# Side-chain swaps in an antibody against a Salacisavirus protein

The target is a virion structural protein from Salacisavirus pssm2.

Target sequence: MQAVFTTNITIYTGTDFAQTFVLEDTQSNSVMNLNDYTGCAQLKRFESSTKTADFAISFASDRNTGRLSIEMLESVTSTLKPGKYFYDLLLNSPNGTTTRVVEGVALVKKSVTRL

Starting antibody Fv, numbered sequentially along each chain: VH: EVQLVQSGAEVKKPGASVKVSCKASGYDIRKYFHYWVRQAPGQGLEWIGEILSKFDFINFNEKFKSRATLTVDTSTSTAYLELSSLRSEDTAVYYCAREGEDTYWGQGTLVTVSS VL: DIQMTQSPSSLSASVGDRVTITCKASQNMDGWLAWFQQKPGKAPKGLIRSTTILESGVPSRFSGSGSGTDFTLTISSLQPEDFATYYCQQHDILTITFGQGTKVEIK

Here is the predicted structure of the unmutated complex.
Amino acid sequence: MQAVFTTNITIYTGTDFAQTFVLEDTQSNSVMNLNDYTGCAQLKRFESSTKTADFAISFASDRNTGRLSIEMLESVTSTLKPGKYFYDLLLNSPNGTTTRVVEGVALVKKSVTRL
Amino acid sequence: EVQLVQSGAEVKKPGASVKVSCKASGYDIRKYFHYWVRQAPGQGLEWIGEILSKFDFINFNEKFKSRATLTVDTSTSTAYLELSSLRSEDTAVYYCAREGEDTYWGQGTLVTVSS
Amino acid sequence: DIQMTQSPSSLSASVGDRVTITCKASQNMDGWLAWFQQKPGKAPKGLIRSTTILESGVPSRFSGSGSGTDFTLTISSLQPEDFATYYCQQHDILTITFGQGTKVEIK
């Protein structure tokens, strides 16, 4: 029912990271109603690895907009080793169904500017 | 068991193209980065580029970017390197490799470029 | 682009010797550092990933260390099968580069 959206993201170490997604229901071709959904997103070095870090999930206040963000605070991004990683985002529906809705490569880069 | 088997040796004239194949078995070729490396006679290893077909991620050493093409045929589980506008200095053994917790290498393909 | 310089370029050693090979990056790197072994006429073989982690089946006499710009491969007691050329590899975000190699020969 939900198509997996594939996109690559970039995380700069030592900065706060956020990426917003607008999710659509493939059957209706309208934005998803995210009422009562929960989410989990993780960063891994290899597909078979244990996680390197968690993303925090932030839903738009109007859950009818299909909008959510994956976020990572600077305190976490500053611990990451630069390189190529895998990530995904799973949603748990109010009826208990868990689906993968986003996946891709995460490029972790050092910032040029030091703060 | 994980294996990478490459195509046989090639002899080419300057200005031609060569396409080296790398057939993967024992795993899903889509899920891993594959990279290509060459080694000229008596020389060290030189990285050419990498591909992750699941997420359409392709990246090249700038030296080769204008002449190299990387593809994966998922139906035959085969990665390909095509190198165009060949010169005598392109004479080398070309290797494919799969990145992961363990690294796997093909046996190498000798490409000879001579007039 | 990060350049990797290995030293020495070659060395002669006897079975049982402790061998140390260094790899120096042209700038600080926090990325992934790997070590490979290559015997004549053969493809390279992975030894160490992520600076210190042995690949499967690699004997415990191999070890890796280092950070920043300076990295080391150590063979604690050289065996007859260890006579080969060794390469370091850095894996930055978008680039992979190899050191020029260190040939370990029998004395």

Every structure and outcome here is computed, and none comes from a binding experiment.

## Round 1: L:Met29→Tyr/L:His91→Asp

What happens when the light chain (L:) takes tyrosine in its CDR-L1 loop and aspartate in CDR-L3? The modelled interface improves, and this design becomes the template, the running best on which new swaps are made.

L:His91 hydrogen-bonds to the target's Lys84 (target residues carry no prefix), whereas L:Asp91 forms salt bridges with Lys84 and Arg45. Neither residue at L:29 makes steady contact, so charge pairing is the likelier cause, though the swaps are not tested separately.

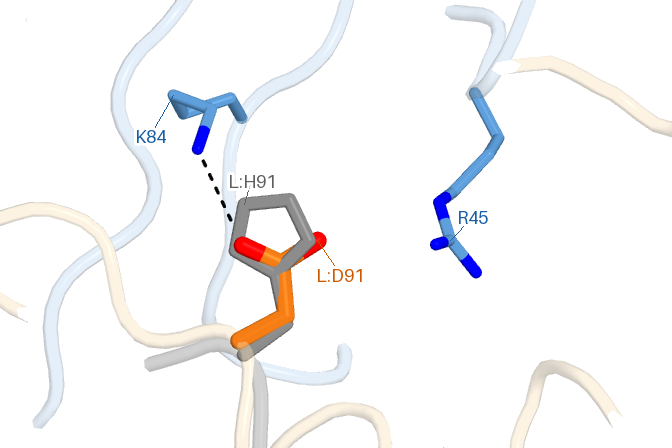
L:His91→Asp beside Arg45 and Lys84, with the old side chain gray, the new one orange and target residues blue. In every panel, a dashed line is a polar contact in that particular model; the text goes by what most predictions agree on, which may be fewer bonds.

## Round 2: H:Glu101→Ser/L:Ile93→Thr

How do serine in CDR-H3 of the heavy chain (H:) and threonine in CDR-L3 fare? The modelled interface is about the same, so the template stays.

L:Thr93 keeps most of isoleucine's packing and adds hydrogen bonds to the backbone of Gly83 and Val108. H:Ser101 loses glutamate's hydrogen bond to Ser49 and most of its contact with Phe46, while H:Glu99 loses its salt bridge to Arg45. Gains and losses may cancel.

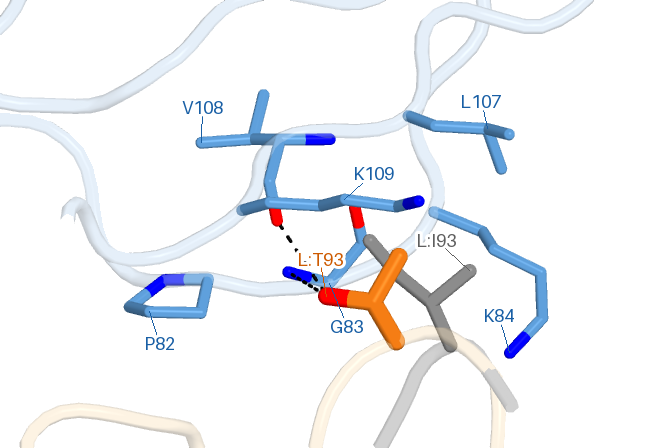
L:Ile93→Thr near Gly83, Leu107, Val108 and Lys109.

## Round 3: H:Phe33→Gln/L:Asp92→Leu

What about glutamine in CDR-H1 with leucine in CDR-L3? The modelled interface deteriorates sharply.

H:Phe33 rests against Lys84 and Phe86. Glutamine hydrogen-bonds to Lys84 but gives up Phe86, and L:Asp91 loses its bridge to Lys84. L:Leu92 only grazes Pro82, where aspartate had no steady contact. A polar bond seems a poor substitute for aromatic packing here, although either swap could contribute.

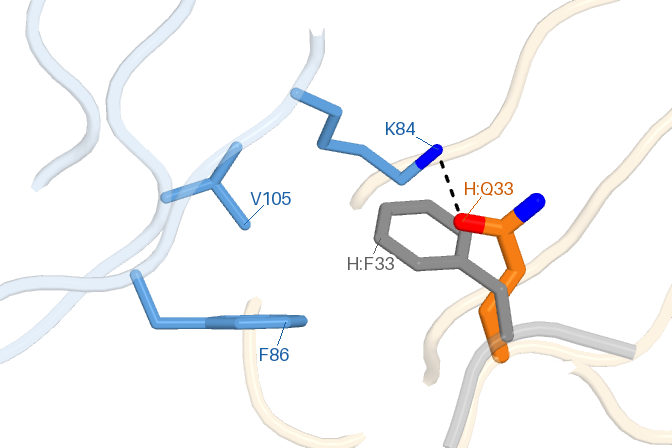
H:Phe33→Gln with Lys84, Phe86 and Val105.

## Round 4: H:Lys31→Arg/L:Ile93→Thr

What if the CDR-L3 threonine comes with arginine in CDR-H1? This pairing improves the modelled interface, and both swaps join the template.

H:Arg31 forms a salt bridge with Glu47, which the template's lysine only brushes. L:Thr93 again bonds to the backbone of Gly83 and Val108, and its own backbone bonds to Lys84. Threonine is branched like isoleucine but carries a hydroxyl, which plausibly suits a patch of exposed backbone.

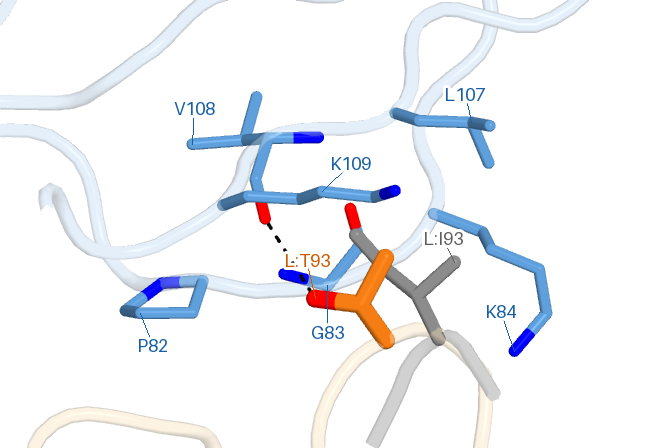
L:Ile93→Thr among Gly83, Lys84, Leu107 and Val108.

## Round 5: H:Phe33→Leu/L:Trp32→Gly

What follows when rings in CDR-H1 and CDR-L1 become leucine and glycine? The modelled interface deteriorates greatly.

H:Phe33 lies against Lys84, Phe86 and Val105, and L:Trp32 against Arg45 and Lys81. Neither replacement makes steady contact, and L:Thr93 loses its bonds to Gly83 and Val108. Lost packing probably explains the decline, but its division between the two sites is unclear.

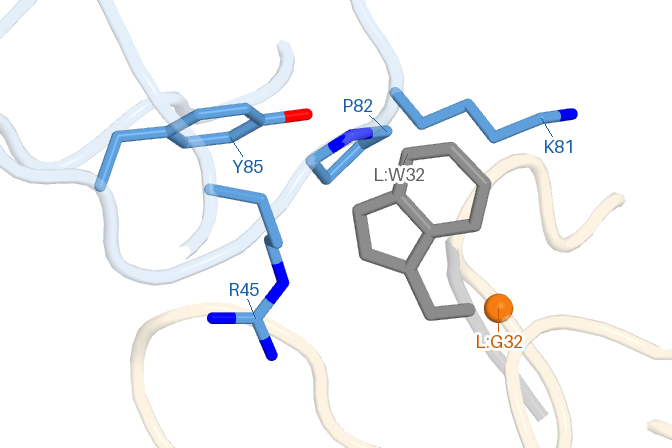
L:Trp32→Gly beside Arg45, Lys81, Pro82 and Tyr85.

## Round 6: H:Gly100→Asp/H:Thr103→Val

How does CDR-H3 respond to aspartate and valine? The modelled interface improves, and the template takes both swaps.

H:Gly100 merely skims Phe46. Aspartate hydrogen-bonds to the backbone of Glu47 and Ser48 and to the Ser48 side chain. Carboxylates readily accept bonds from backbone amides and hydroxyls, which probably makes this target loop a good match. H:Arg31 and H:Tyr32 also settle against Glu47. Position H:103 has no steady contact before or after, though an indirect effect is possible.

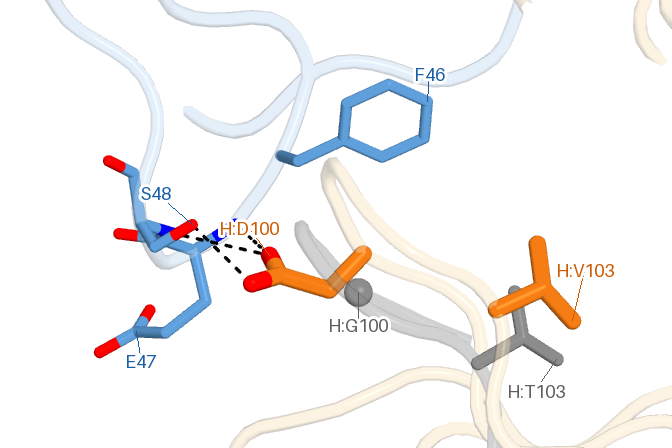
H:Gly100→Asp/H:Thr103→Val, shown with Phe46, Glu47 and Ser48.

## Round 7: H:Arg31→Lys/L:Asp30→Asn

Do lysine in CDR-H1 and asparagine in CDR-L1 make a difference? The modelled interface hardly changes, and neither is kept.

H:Lys31 still touches Glu47 but lacks arginine's salt bridge. Both residues at L:30 only brush the area around Lys81 and Pro82. The bridge appears dispensable, which points to threonine as the more useful swap in round 4.

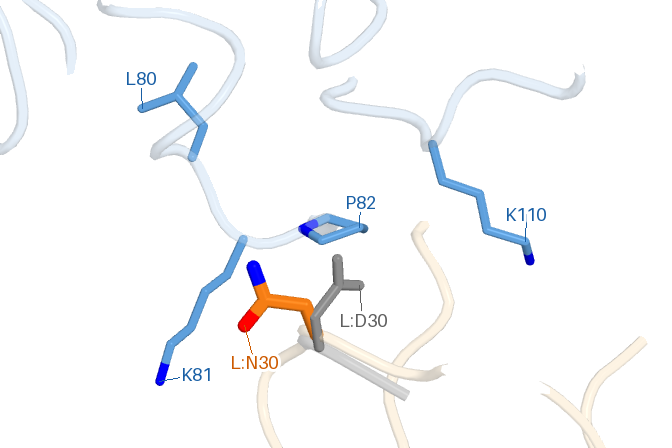
L:Asp30→Asn near Leu80, Lys81, Pro82 and Lys110.

## Round 8: H:Arg31→Lys/H:Asp100→Gly

What if these CDR-H1 and CDR-H3 positions return to their starting residues? The modelled interface deteriorates.

Glycine loses aspartate's hydrogen bonds to Glu47 and Ser48, and lysine retains only a faint touch where arginine bridged to Glu47. Since the same lysine is tolerated in round 7, losing H:Asp100 is the likelier cause.

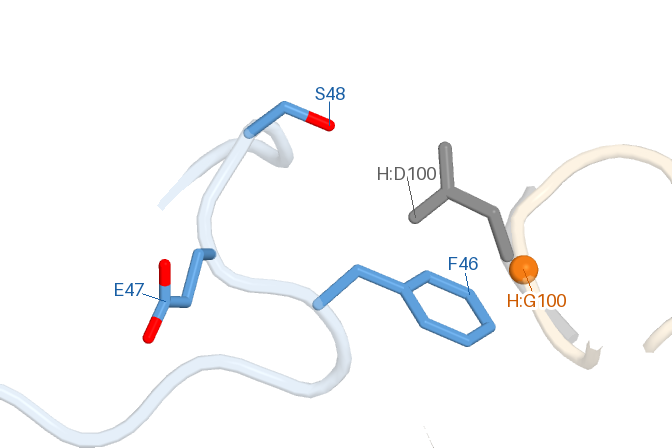
H:Asp100→Gly beside Phe46, Glu47 and Ser48.

## Round 9: H:Asp100→Ser/L:Gly31→Asp

What comes of serine in CDR-H3 and aspartate in CDR-L1? A large deterioration of the modelled interface follows.

Despite its hydroxyl, H:Ser100 reproduces none of aspartate's bonds, and H:Arg31 and H:Tyr32 no longer lie against Glu47. L:Asp31 loses even glycine's light contact with Lys81 and Pro82. Serine may be too short for the target loop, and replacing the glycine may carry its own cost.

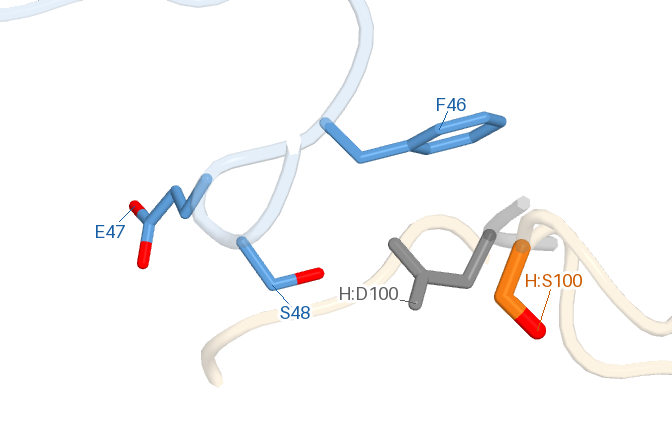
H:Asp100→Ser with Phe46, Glu47 and Ser48.

## Round 10: H:Arg31→Glu/H:Glu99→Asn

What does reversing a charge in CDR-H1 and removing one in CDR-H3 do? The modelled interface holds roughly steady, and the template is unchanged.

H:Glu31 still touches Glu47, but now sets like charges together. H:Asn99 loses the salt bridge to Arg45 and most of the contact with Phe46. Both changes look unfavorable, so the contacts do not explain this tolerance.

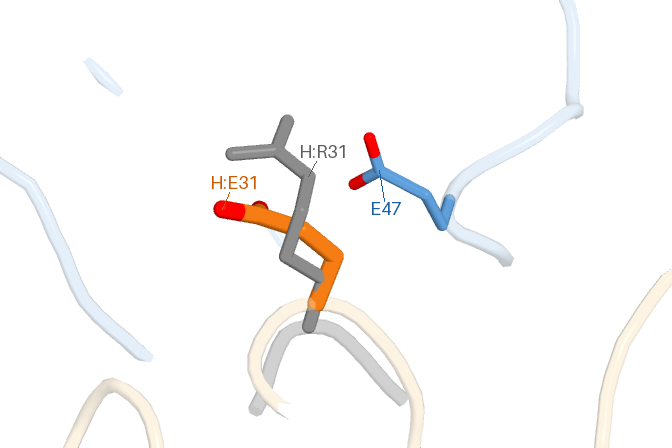
H:Arg31→Glu next to Glu47.

## Round 11: H:Phe55→Tyr/L:Gly31→Ser

How do added hydroxyls in CDR-H2 and CDR-L1 fare? With them, the modelled interface deteriorates.

H:Tyr55 keeps phenylalanine's contacts with Thr6, Phe86, Glu103, Gly104 and Val105 and adds a hydrogen bond to Glu103. L:Ser31 bonds to the backbone of Pro82, which glycine only grazed. However, L:Trp32 loses its own bond to Pro82, L:Asn28 its bond to Lys110, and L:Asp91 its bridge to Arg45. The new bonds may come at the expense of more useful ones.

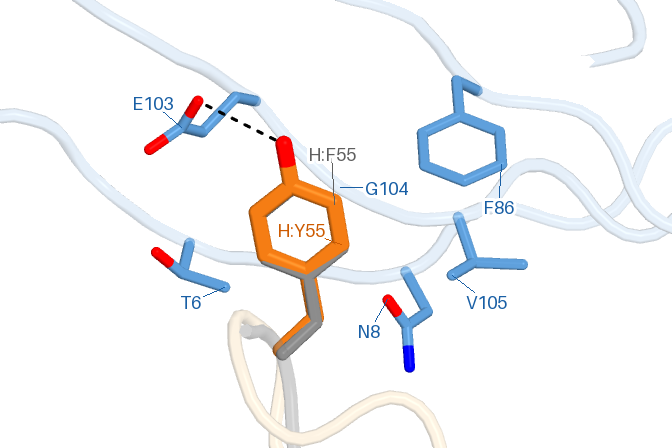
H:Phe55→Tyr among Thr6, Phe86, Glu103 and Val105.

## Round 12: H:Tyr32→Asn/H:Asp100→Arg

What about asparagine in CDR-H1 with arginine in CDR-H3? The modelled interface deteriorates steeply.

H:Asn32 loses tyrosine's contact with Glu47. H:Arg100 only skims Phe46 and Ser48, and its side chain cannot accept hydrogen bonds as aspartate's does. A positive charge near Glu47 might look attractive, but no salt bridge forms between them.

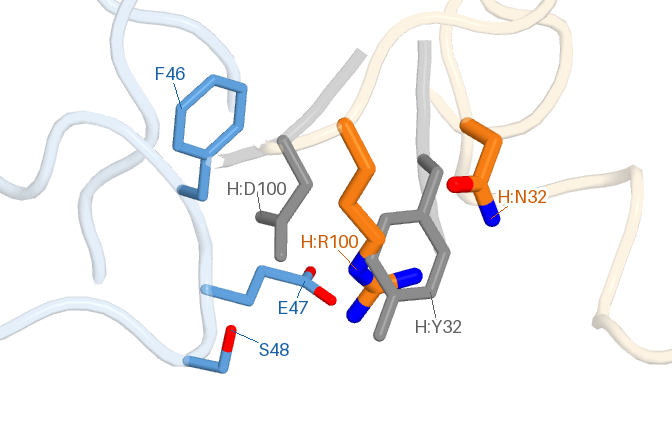
H:Tyr32→Asn/H:Asp100→Arg near Phe46, Glu47 and Ser48.

## Round 13: L:Asn28→Trp/L:Trp32→Val

What if CDR-L1 gains one tryptophan and trades another for valine? Little changes in the modelled interface overall, and the template stands.

L:Val32 keeps contact with Lys81 but gives up tryptophan's interactions with Arg45, Pro82 and Tyr85. L:Trp28 brushes Arg114, and the backbone bond from L:28 to Lys110 disappears. The contacts do not show why this costs so little, but a ring at L:32 seems optional in this pairing.

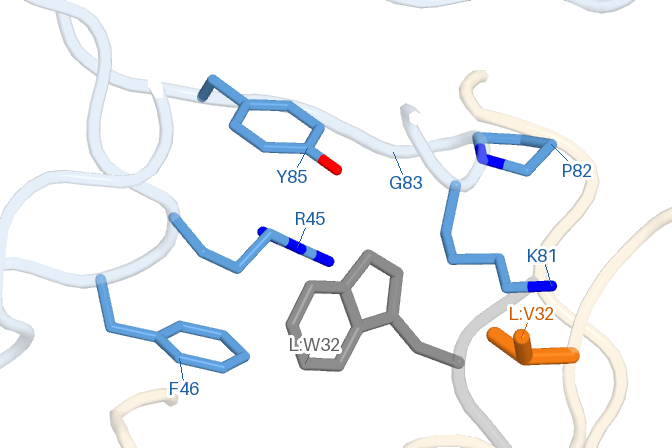
L:Trp32→Val with Arg45, Lys81, Pro82 and Tyr85.

## Round 14: H:Phe55→Ile/L:Asp30→Asn

Where do isoleucine in CDR-H2 and asparagine in CDR-L1 lead? The modelled interface stays about level, and neither swap is adopted.

H:Ile55 loses Phe86 but still covers Thr6, Glu103, Gly104 and Val105, while L:30 remains at the fringe. A branched hydrophobic side chain can apparently do much of the ring's work.

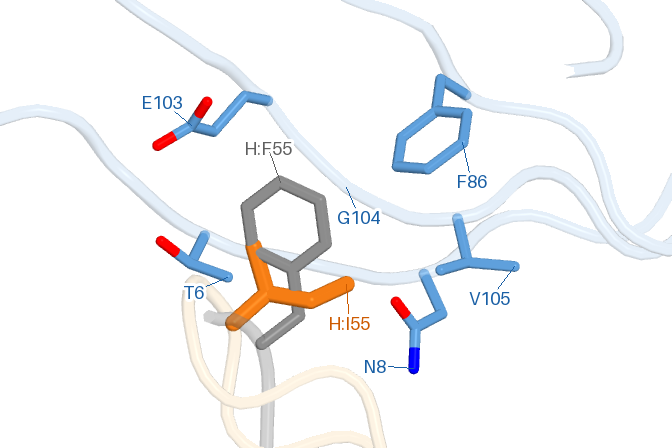
H:Phe55→Ile beside Thr6, Phe86, Gly104 and Val105.

## Round 15: H:Phe55→Ser/L:Thr93→Asp

What is the effect of serine in CDR-H2 and aspartate in CDR-L3? The modelled interface deteriorates.

H:Ser55 makes only glancing contact with the patch that phenylalanine covered. L:Asp93 loses all of threonine's steady contacts, perhaps because a carboxylate cannot donate hydrogen bonds to backbone carbonyls. Either loss could account for the result.

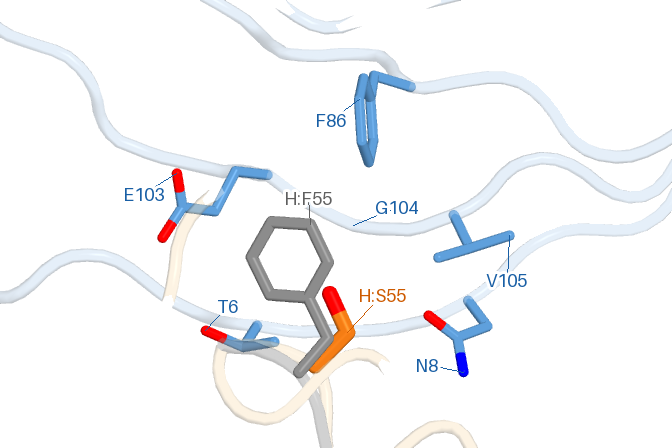
H:Phe55→Ser near Thr6, Asn8, Gly104 and Val105.

## Round 16: H:Tyr32→Asn/H:Phe55→Met

How does asparagine in CDR-H1 combine with methionine in CDR-H2? The modelled interface deteriorates by a wide margin.

H:Met55 loses Phe86 but keeps the same contacts as the tolerated isoleucine. H:Asn32 again loses Glu47, and H:Asp100, though unchanged, loses its bonds to the backbone of Glu47 and Ser48. This suggests that H:Tyr32 helps hold the aspartate and the target loop together.

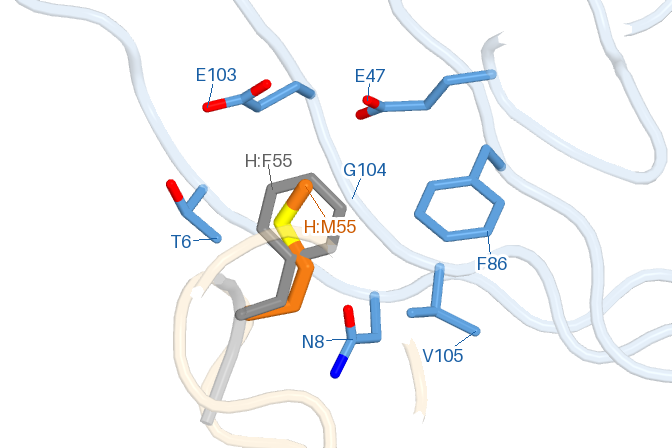
H:Phe55→Met with Thr6, Phe86, Glu103 and Val105.

## Round 17: H:Glu50→Asp/H:Asp100→Ser

What happens with a shorter acid in CDR-H2 and serine in CDR-H3? The result is a severe deterioration of the modelled interface.

H:Asp50 keeps the salt bridge to Lys84 but loses glutamate's packing against it. H:Ser100 again forfeits the bonds to Glu47 and Ser48, and neighboring contacts loosen as in round 9. That repetition implicates serine, without clearing the shorter acid.

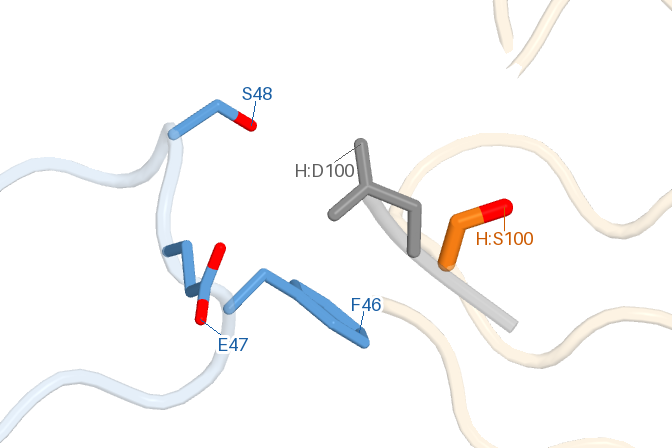
H:Asp100→Ser near Phe46, Glu47 and Ser48.

## Round 18: H:Glu99→Trp/H:Asp100→Leu

What if two CDR-H3 acids become hydrophobic? The modelled interface deteriorates heavily.

H:Trp99 makes no steady contact where glutamate engaged Arg45 and Phe46. H:Leu100 does lie against Phe46, but the bonds to Glu47 and Ser48 are gone. Hydrophobic contact seems unable to replace polar bonding at this loop.

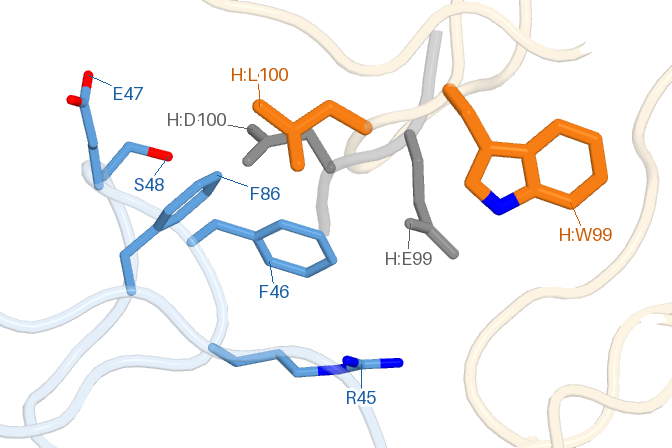
H:Glu99→Trp/H:Asp100→Leu with Arg45, Phe46, Glu47 and Ser48.

## The resulting design

The best design is the template from round 6, whose modelled interface is greatly improved over the start and confidently predicted. It carries H:Lys31→Arg/H:Gly100→Asp/H:Thr103→Val and L:Met29→Tyr/L:His91→Asp/L:Ile93→Thr.

Final sequence: VH: EVQLVQSGAEVKKPGASVKVSCKASGYDIRRYFHYWVRQAPGQGLEWIGEILSKFDFINFNEKFKSRATLTVDTSTSTAYLELSSLRSEDTAVYYCAREDEDVYWGQGTLVTVSS VL: DIQMTQSPSSLSASVGDRVTITCKASQNYDGWLAWFQQKPGKAPKGLIRSTTILESGVPSRFSGSGSGTDFTLTISSLQPEDFATYYCQQDDTLTITFGQGTKVEIK

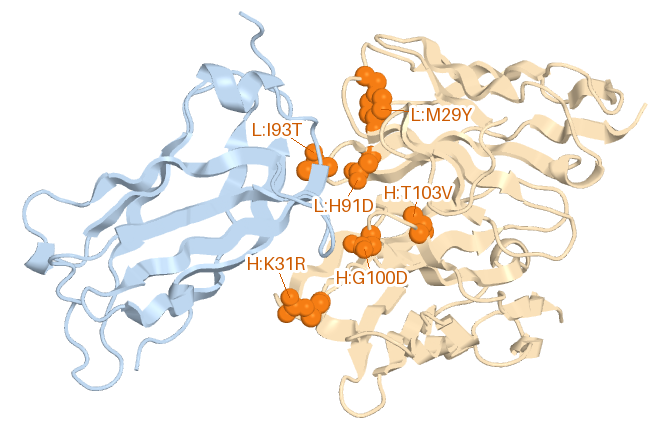
The whole final complex, with the target pale blue, the antibody pale orange and side chains that differ from the start as orange spheres.

## What this target wants from a binder

Because the swaps come in pairs, single-residue preferences are inferences. The predictions favor short polar side chains in specific places: aspartate at H:100 for the Glu47–Ser48 loop, aspartate at L:91 for Arg45 and Lys84, and threonine at L:93 for the backbone of Gly83 and Val108. The case for H:Asp100 is strongest, since the modelled interface deteriorates in every round that replaces it.

Around these, the predictions favor keeping H:Tyr32 against Glu47, H:Phe33 over Lys84 and Phe86, H:Glu50 paired with Lys84, and a hydrophobic residue such as phenylalanine or isoleucine at H:55. Positions H:31, H:99 and L:30 look more forgiving, and L:32 accepts valine in the pairing tried.

They argue against removing bulk at H:33 and L:32 together, against combining serine at H:55 with aspartate at L:93, and against adding hydrogen bonds that displace existing ones.